Scientist: The target is ribosomal protein S8 from Thalassiosirales: MKNTIWNIATDLRNSQTSRRNFIFQPKTKLIVAFLNILWDEGFILGYKIYDSDPNLLKIFLKYKNGKPAMGSLKLISKPSHQIYYSASHLWKLDTKKSLIILTTHKGLMTIHECKQTHTGGKPLFIIK

The starting nanobody, numbered sequentially like the target, is: EVQLVESGGGLVQAGGSLRLSCVASGIPVSDNTLAWYRQPPGNERDWVATIFPFGIVYADSVKGRFTVSRDNAKNTLYLQMNSLEPEDTATYYCWDPYNEIWGQGTLVTVSS

Modelled complex:
């Protein structure tokens, strides 16, 4: 089964390159959790369940000064090699102007949330 | 102008197979989101399956029996229907959610 989060992240980046105002994704708990993070961090304008097809999420893309709000997306963990980081180890990571998203036992979390709750996890993506 | 044209419907015995086609024009089938719906006689349209750039999601009622695929060279979306049952009798439609365009539909009748 394909990694759903990687698929949505790639689709978002490609759609912003193509200057779309919105895209569609399947309505799943995991995708909703990811979109909530993106929305809270200001990378998308929002999302809703599509009126004409309740199995779809309609996601409204965000642009800043004519450029994608999500500047870059990089995969940290390789498909077959994901590394756990303790909360204390996460404090050592360089997080300059980038957002790191992790999988944890509590679900998808940002590195900031992990630090605040003393929660370790497996880093997935860096988003600028 | 965006158009979707379905074909391949017909009469088939229960347990049989059919392959439906949806030829698109004005949009690429590749790297796009398109869906199959069906409308049984006298009933509302039911979702069948949606193809995304990264994968396919099926309704529970058809999972394992129906397969969606695309032929980018022919700009065509396919619905392979196996192990057909009388309740699969419906007019099948191709749907483009971006342009909100339906095809004209193709009738599938499954006899017992």
């Amino acid at each position: 089964m394909k990694n759903t989060i990687w698929n949505i992240a790639t689709d978002l980046r490609n759609s912003q390159t193509s200057r779309r105002n919105f895209i569609f994704q399947p309505k799943t708990k995991l995708i909703v959790a990811f979109l909530n993070i993106l929305w809270d961090e200001g990378f998308i304008l929002g999302y809703k369940i599509y009126d004409s097809d309740p199995n779809l999420l309609k996601i409204f893309l965000k642009y800043k000064n004519g450029k994608p709000a999500m500047g870059s997306l990089k995969l940290i963990s390789k498909p077959s090699h994901q590394i756990y980081y303790s909360a204390s180890h996460l404090w050592k990571l360089d997080t300059k102007k980038s957002l790191i998203i992790l999988t944890t036992h509590k679900g998808l979390m940002t590195i900031h949330e992990c630090k605040q709750t003393h929660t370790g996890g497996k880093p997935l993506f860096i988003i600028k | 102008e965006v158009q979707l044209v379905e074909s391949g419907g017909g009469l088939v015995q229960a347990g049989g197979s059919l392959r439906l086609s949806c030829v698109a024009s004005g949009i690429p089938v590749s790297d796009n989101t398109l869906a199959w719906y069906r409308q049984p006689p006298g009933n509302e349209r039911d979702w069948v399956a949606t193809i995304f750039p990264f994968g396919i999601v099926y309704a529970d009622s058809v999972k394992g029996r129906f397969t969606v695929s695309r032929d980018n060279a022919k700009n065509t979306l396919y619905l392979q229907m196996n192990s057909l049952e009388p309740e699969d009798t419906a007019t099948y439609y191709c749907w483009d959610p971006y342009n909100e365009i339906w095809g004209q539909g193709t009738l599938v009748t499954v006899s017992s």

Colleague: All the structures and binding effects here are computed, not measured.

Scientist: What happens on changing the binder's phenylalanine 54 to tryptophan, in CDR2?

Colleague: It gives a predicted gain and becomes the reference. Phe54 packs against the target's Asn7, Gln25 and Pro26. Tryptophan keeps Asn7 and Pro26, reaches Ile8 and Asp11, and hydrogen-bonds to Gln25. Its wider ring and NH group probably outweigh the loss of a hydrogen bond elsewhere, between binder Tyr98 and target Arg20.

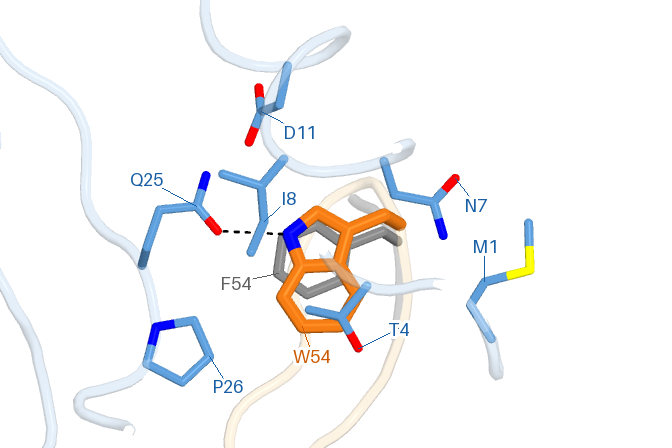
Phenylalanine 54 to tryptophan near target Asn7, Asp11, Gln25 and Pro26, with the old side chain gray, the new one orange and target residues blue. Dashes in these pictures mark polar contacts in a single prediction; a bond that most other predictions lack is treated as absent in the text.

Scientist: What about tyrosine 98 to asparagine, in CDR3?

Colleague: Predicted binding is much weaker, with no reliable pose for the mutant. Tyr98 lies across the target's Arg20, Phe22, Ile23 and Phe24, and asparagine is probably too short to cover that surface.

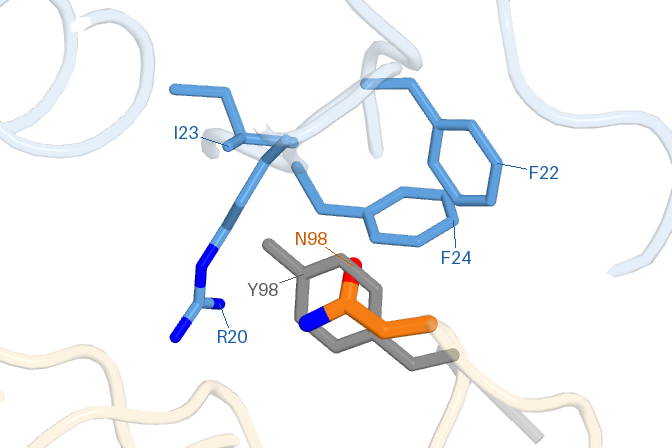
Tyrosine 98 to asparagine beside target Arg20, Phe22, Ile23 and Phe24.

Scientist: Suppose CDR3 takes proline 97 to histidine, tyrosine 98 to serine and glutamate 100 to glutamine.

Colleague: That brings a large predicted loss. In the reference, Pro97 sits against the target's Phe24, Tyr50 and Leu56, with a backbone hydrogen bond to Tyr50, while Glu100 hydrogen-bonds to target Tyr50 and Ser52. With those and Tyr98 replaced together, no convincing complex emerges, and no single swap can be blamed.

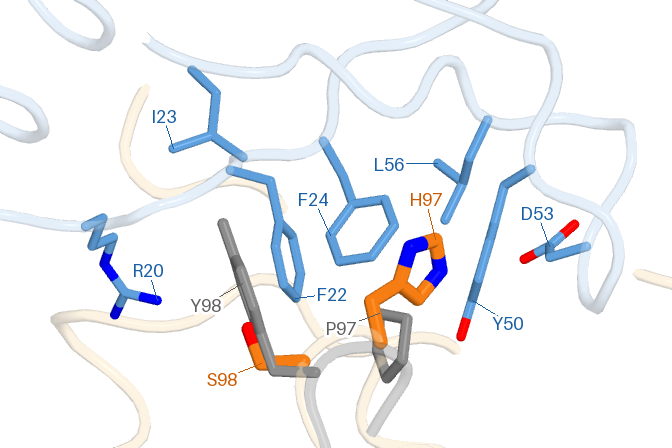
Proline 97 to histidine and tyrosine 98 to serine, overlaid on the reference pose near target Phe22, Phe24 and Tyr50.

Scientist: And phenylalanine 52 to tyrosine, in CDR2?

Colleague: The predicted loss is large, and the binder's placement becomes uncertain. Phe52 nestles among the target's Phe24, Gln25, Pro26 and Leu56. Tyrosine adds only a hydroxyl, so this mostly nonpolar patch may lack room or a partner for it.

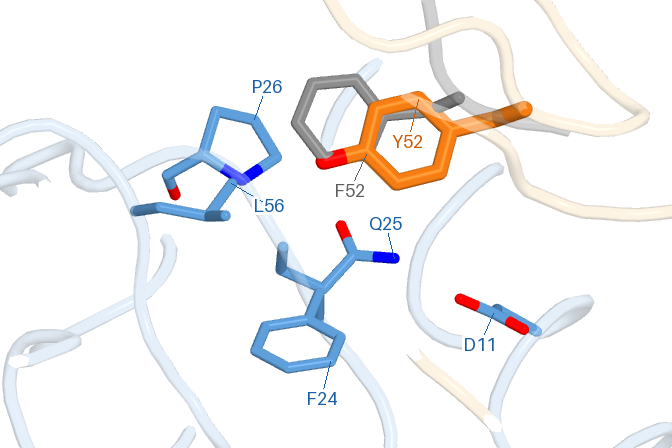
Phenylalanine 52 to tyrosine among target Phe24, Gln25, Pro26 and Leu56.

Scientist: How about proline 53 to leucine, valine 57 to lysine and tyrosine 98 to glycine?

Colleague: The mutant is predicted to bind far more weakly and has no dependable pose. In CDR2, Pro53 rests on target Asp11 and Val57 on target Pro26. Both change shape while glycine strips away the Tyr98 ring, so several contacts are at risk at once.

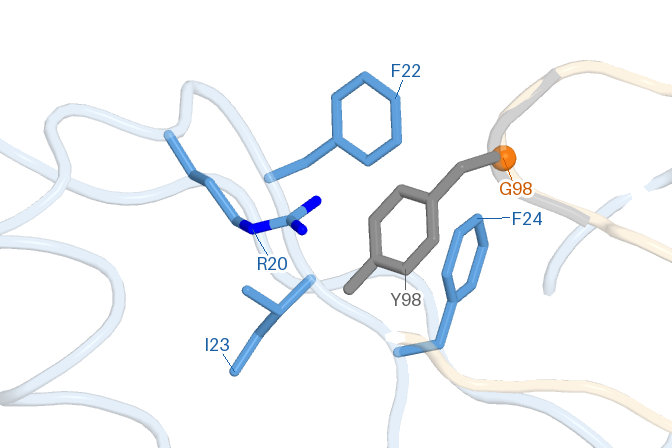
Tyrosine 98 to glycine, overlaid on the reference pose beside target Arg20, Phe22 and Phe24.

Scientist: What comes of tryptophan 54 to alanine with tyrosine 98 to histidine?

Colleague: A large predicted loss, without a trustworthy complex. Alanine cannot reproduce tryptophan's broad packing or its hydrogen bond to target Gln25, and histidine offers a smaller ring to the strand around target Phe22. Either swap could be responsible.

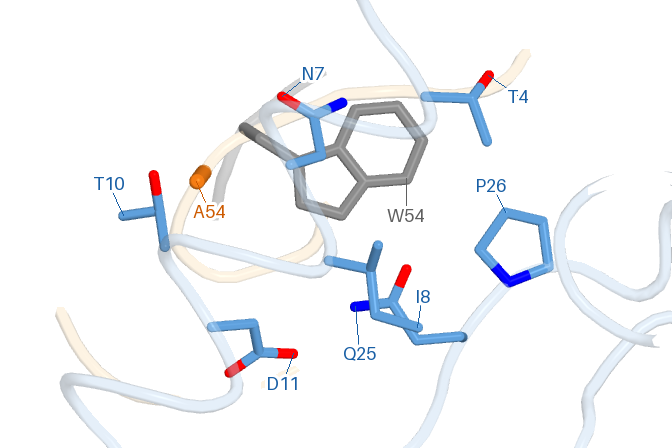
Tryptophan 54 to alanine near target Asn7, Asp11, Gln25 and Pro26.

Scientist: Take proline 97 to methionine on its own.

Colleague: Predicted binding weakens sharply, and no pose is well supported. Methionine is nonpolar too, so that alone seems insufficient against target Phe24 and Leu56. Proline's compact ring may fit better and hold the backbone in place for its bond to target Tyr50.

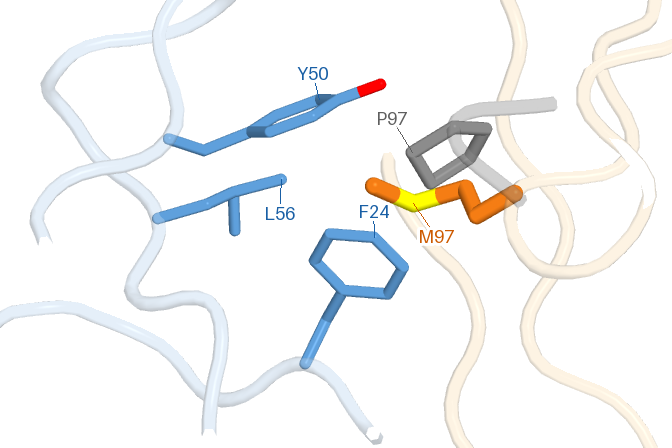
Proline 97 to methionine against target Phe24, Tyr50 and Leu56.

Scientist: What if we combine phenylalanine 52 to leucine, tyrosine 98 to phenylalanine and glutamate 100 to serine?

Colleague: Together they cause a large predicted loss and leave the docking unresolved. Leucine gives up the flat ring beside target Pro26, phenylalanine drops the Tyr98 hydroxyl, and serine may fall short of target Tyr50 and Ser52. Their effects cannot be separated.

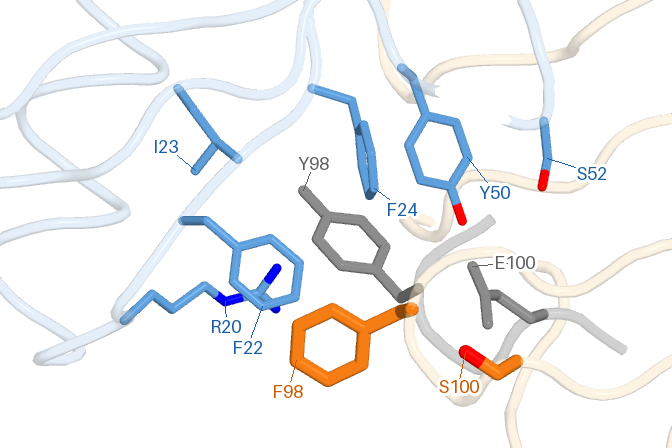
Tyrosine 98 to phenylalanine and glutamate 100 to serine near target Phe22, Phe24, Tyr50 and Ser52.

Scientist: And proline 97 to valine with glutamate 100 to tyrosine?

Colleague: Binding is much weaker in the prediction, with no credible pose. Valine removes proline's backbone constraint, while tyrosine puts a bulky neutral ring where a carboxylate bonds to target Tyr50 and Ser52. Either could unseat CDR3.

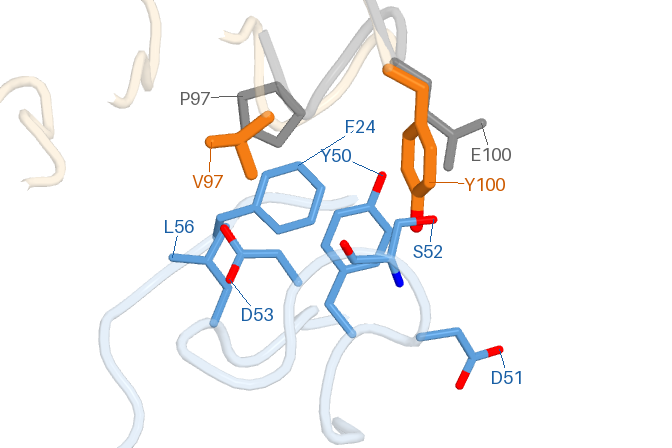
Proline 97 to valine and glutamate 100 to tyrosine, overlaid on the reference pose near target Phe24, Tyr50 and Ser52.

Scientist: What does threonine 50 to isoleucine do in the binder's CDR2?

Colleague: It gives a predicted loss, milder than the preceding ones, though its pose is also uncertain. Thr50 only grazes target Leu56, so the contacts do not explain the result.

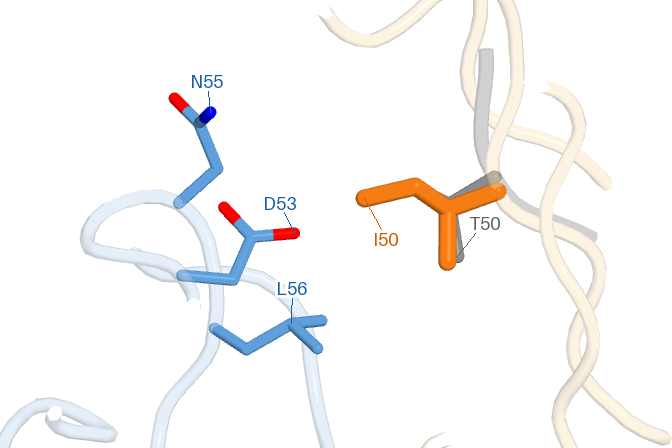
Threonine 50 to isoleucine near target Asp53, Asn55 and Leu56.

Scientist: How does glycine 55 to serine, in CDR2, fare with tyrosine 98 to arginine?

Colleague: Predicted binding is stronger, and this mutant is the new reference. Gly55 has no lasting contact, whereas serine brushes target Asn7. Arg98 trades tyrosine's broad packing for contact with target Phe22 and a hydrogen bond to its backbone, despite sitting near the target's likewise positive Arg20.

Elsewhere, the backbone of binder Asp31 now bonds to target Arg20, binder Thr33 meets target Phe24, and framework Tyr37 bonds to target Asn55. Binder Trp54 loses its bond to target Gln25 and its packing on Pro26. The benefit may come from this wider resettling, and neither swap can take sole credit.

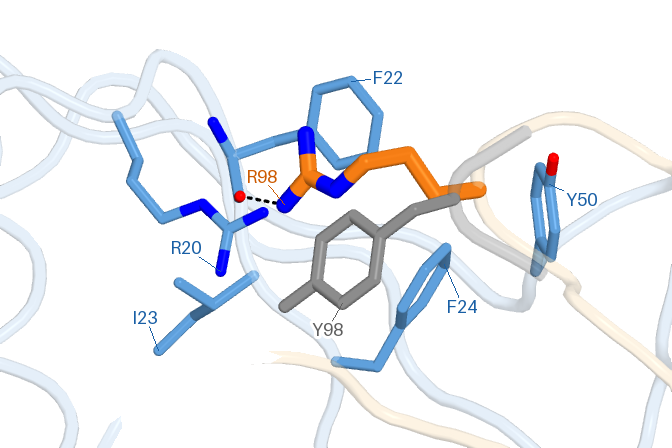
Tyrosine 98 to arginine beside target Arg20, Phe22, Ile23 and Phe24.

Scientist: From there, what about threonine 33 to asparagine, in CDR1, and serine 55 to arginine?

Colleague: The pair produces a large predicted loss and no reliable placement. Asparagine lacks the methyl group that threonine can offer target Phe24, and arginine might crowd the helix at target Asn7. Which matters more is unclear.

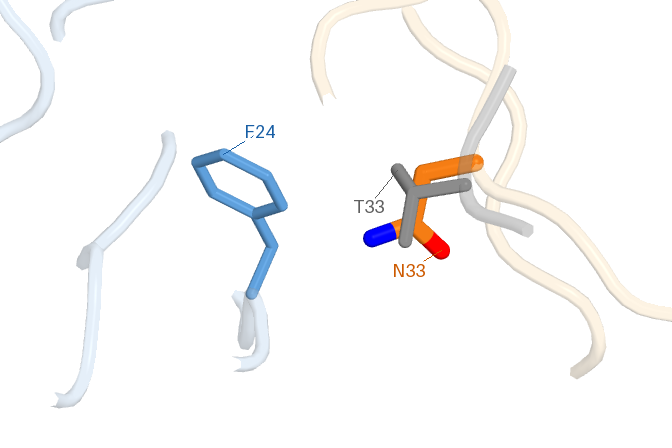
Threonine 33 to asparagine beside target Phe24.

Scientist: And arginine 98 to lysine?

Colleague: Predicted binding is far weaker, and the complex is no longer well defined. Both are positive, so charge alone does not seem to suffice. Arginine's flat guanidinium group may pack on target Phe22 and bond to its backbone in a way lysine cannot, leaving little to offset repulsion from target Arg20.

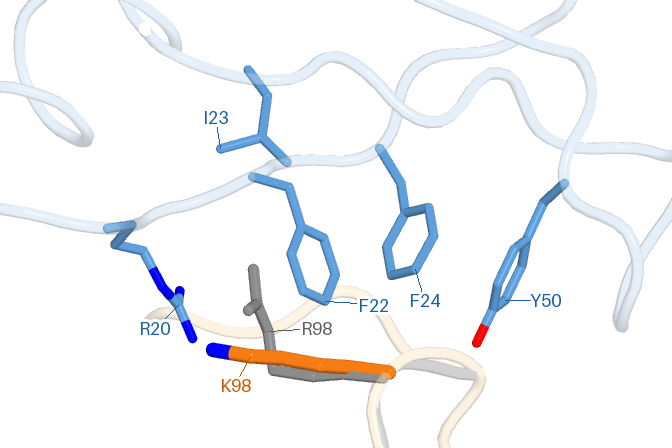
Arginine 98 to lysine, overlaid on the reference pose near target Arg20 and Phe22.

Scientist: Consider aspartate 31 to tyrosine, serine 55 to arginine and glutamate 100 to aspartate.

Colleague: That is a large predicted loss, with no convincing pose. Asp31 bonds to target Arg20 through its backbone, which tyrosine could in principle preserve. Arginine again adds bulk by target Asn7, and Asp100 shortens the reach toward target Tyr50 and Ser52. The cause remains ambiguous.

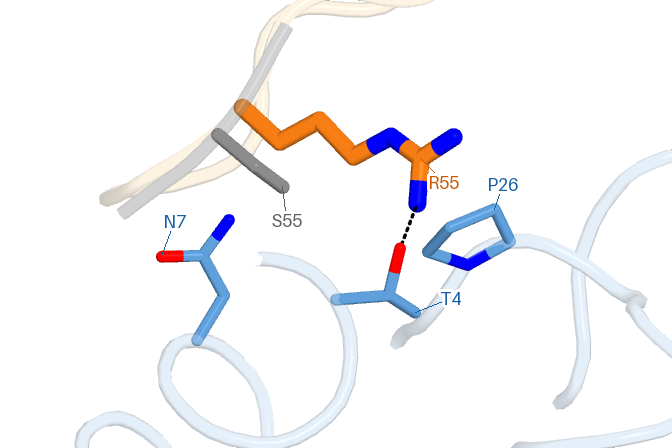
Serine 55 to arginine near target Thr4, Asn7 and Pro26.

Scientist: What about aspartate 31 to isoleucine, tryptophan 54 to serine and valine 57 to threonine?

Colleague: There is a predicted gain, and all three carry forward into the reference. Beforehand, Trp54 lies along the target helix at Asn7, Thr10, Asp11 and Asn14, with a backbone bond to Asn7. Serine keeps only the Asn7 packing but hydrogen-bonds to Asp11 through both backbone and side chain.

Ile31 retains the backbone bond to target Arg20, and Thr57 still rests on target Pro26. Binder Arg98 gains packing on Arg20, while binder Trp95 loses its packing on target Ser52. The bonds to Asp11 are a plausible source of the gain, though these swaps arrive together.

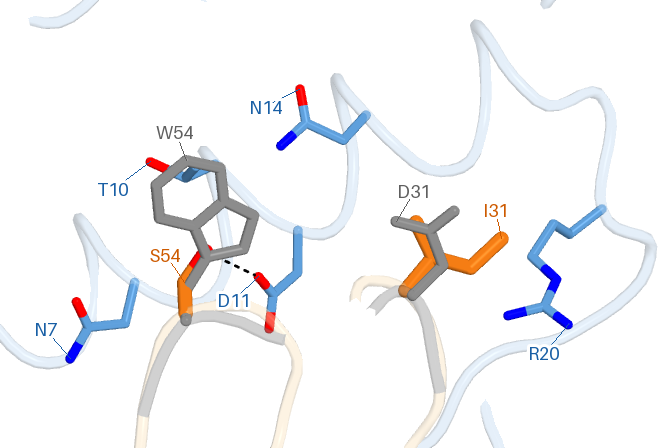
Tryptophan 54 to serine and aspartate 31 to isoleucine near target Asn7, Asp11 and Arg20.

Scientist: What follows from isoleucine 31 to tyrosine with phenylalanine 52 to asparagine?

Colleague: Predicted binding is much weaker, and the binder shifts. Asn52 hydrogen-bonds to target Gln25 but gives up the ring's packing on Phe24, Gln25, Pro26 and Leu56. Tyr31 loses the backbone bond and only skims target Arg20. Binder Ser54 also loses its backbone bond to Asp11, and binder Arg98 its packing on Arg20. The new polar contact seems poor compensation.

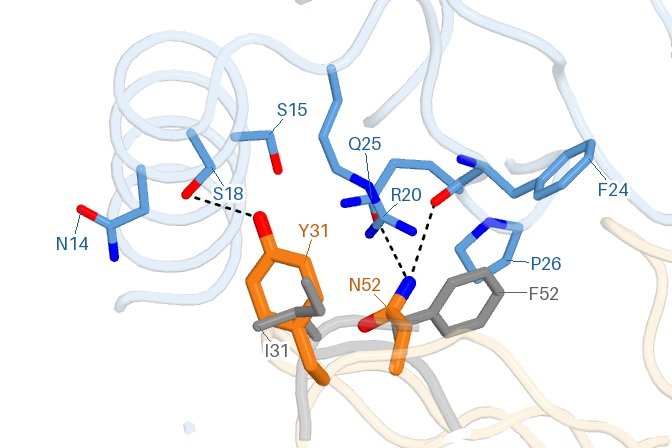
Phenylalanine 52 to asparagine and isoleucine 31 to tyrosine near target Arg20, Phe24, Gln25 and Pro26.

Scientist: And serine 54 to asparagine alone?

Colleague: The result is a predicted loss. Asparagine still touches target Asn7, but both hydrogen bonds to Asp11 disappear. This suggests that serine's short hydroxyl has the geometry for that carboxylate, and that simply being polar is not enough.

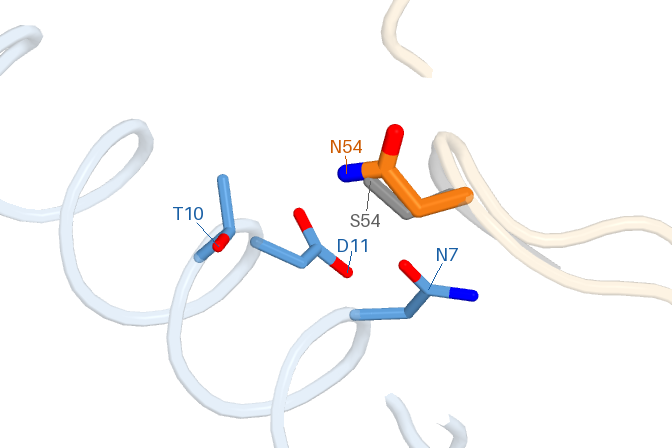
Serine 54 to asparagine beside target Asn7, Thr10 and Asp11.

Scientist: How about phenylalanine 52 to tryptophan with threonine 57 to glutamate?

Colleague: Predicted binding is far weaker, with no settled pose. Tryptophan may overfill the space between target Phe24, Pro26 and Leu56, while glutamate brings a charge next to the nonpolar Pro26. Either could do the damage.

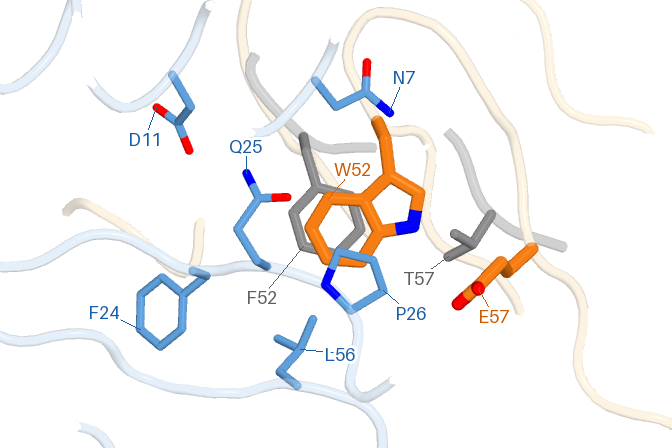
Phenylalanine 52 to tryptophan and threonine 57 to glutamate near target Phe24, Pro26 and Leu56.

Scientist: And phenylalanine 52 to leucine, proline 53 to leucine and serine 54 to glycine?

Colleague: They bring a large predicted loss and no dependable complex. The ring against target Phe24 and Pro26 goes, as do the proline and hydroxyl facing target Asp11. CDR2 probably becomes floppier too, though the individual contributions are unknown.

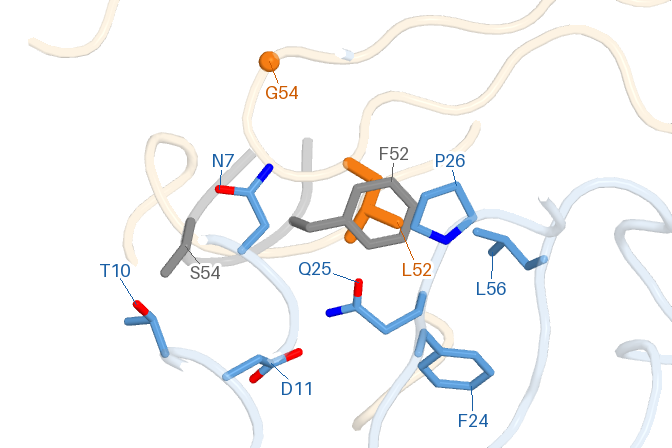
Phenylalanine 52 to leucine and serine 54 to glycine near target Asp11, Phe24 and Pro26.

Scientist: Which design comes out best overall?

Colleague: The one carrying Ile31, Ser54, Ser55, Thr57 and Arg98. Its predicted binding is much stronger than the starting nanobody's, although the modelled interface is only moderately certain.

Its sequence is: EVQLVESGGGLVQAGGSLRLSCVASGIPVSINTLAWYRQPPGNERDWVATIFPSSITYADSVKGRFTVSRDNAKNTLYLQMNSLEPEDTATYYCWDPRNEIWGQGTLVTVSS

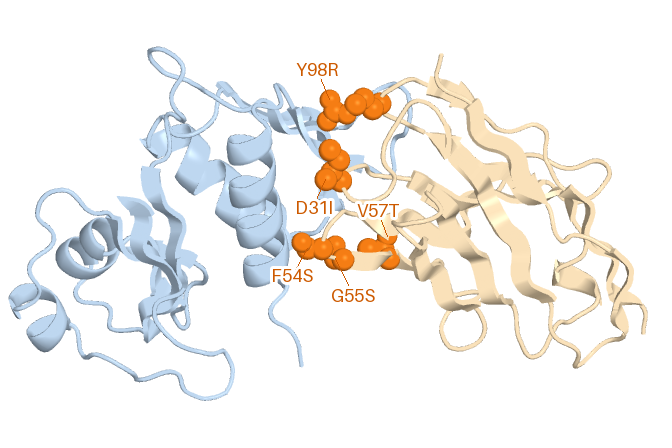
The whole final complex, with the target pale blue, the binder pale orange and side chains that differ from the start as orange spheres.

Scientist: So what does this target want from a binder?

Colleague: The predictions favor a close-fitting nonpolar center: binder Phe52 and Pro97 against target Phe24 and Leu56, with Phe52 also covering Pro26. Around it, they favor serine at binder position 54 to bond with target Asp11, and arginine at 98, seen alongside Ser55, to engage target Phe22 and Arg20.

Binder Glu100 bonds to target Tyr50 and Ser52, framework Tyr37 bonds to target Asp53 and Asn55, and CDR1 contacts target Arg20 and Phe24. These look worth keeping, though none is tested alone.

The predictions argue against tyrosine at binder position 52, methionine at 97, asparagine or lysine at 98, asparagine at 54 and isoleucine at 50. Arginine at 55 is suspect, but only from combined swaps. Even conservative replacements can be costly here, so shape and hydrogen-bond geometry appear to matter more than chemical class.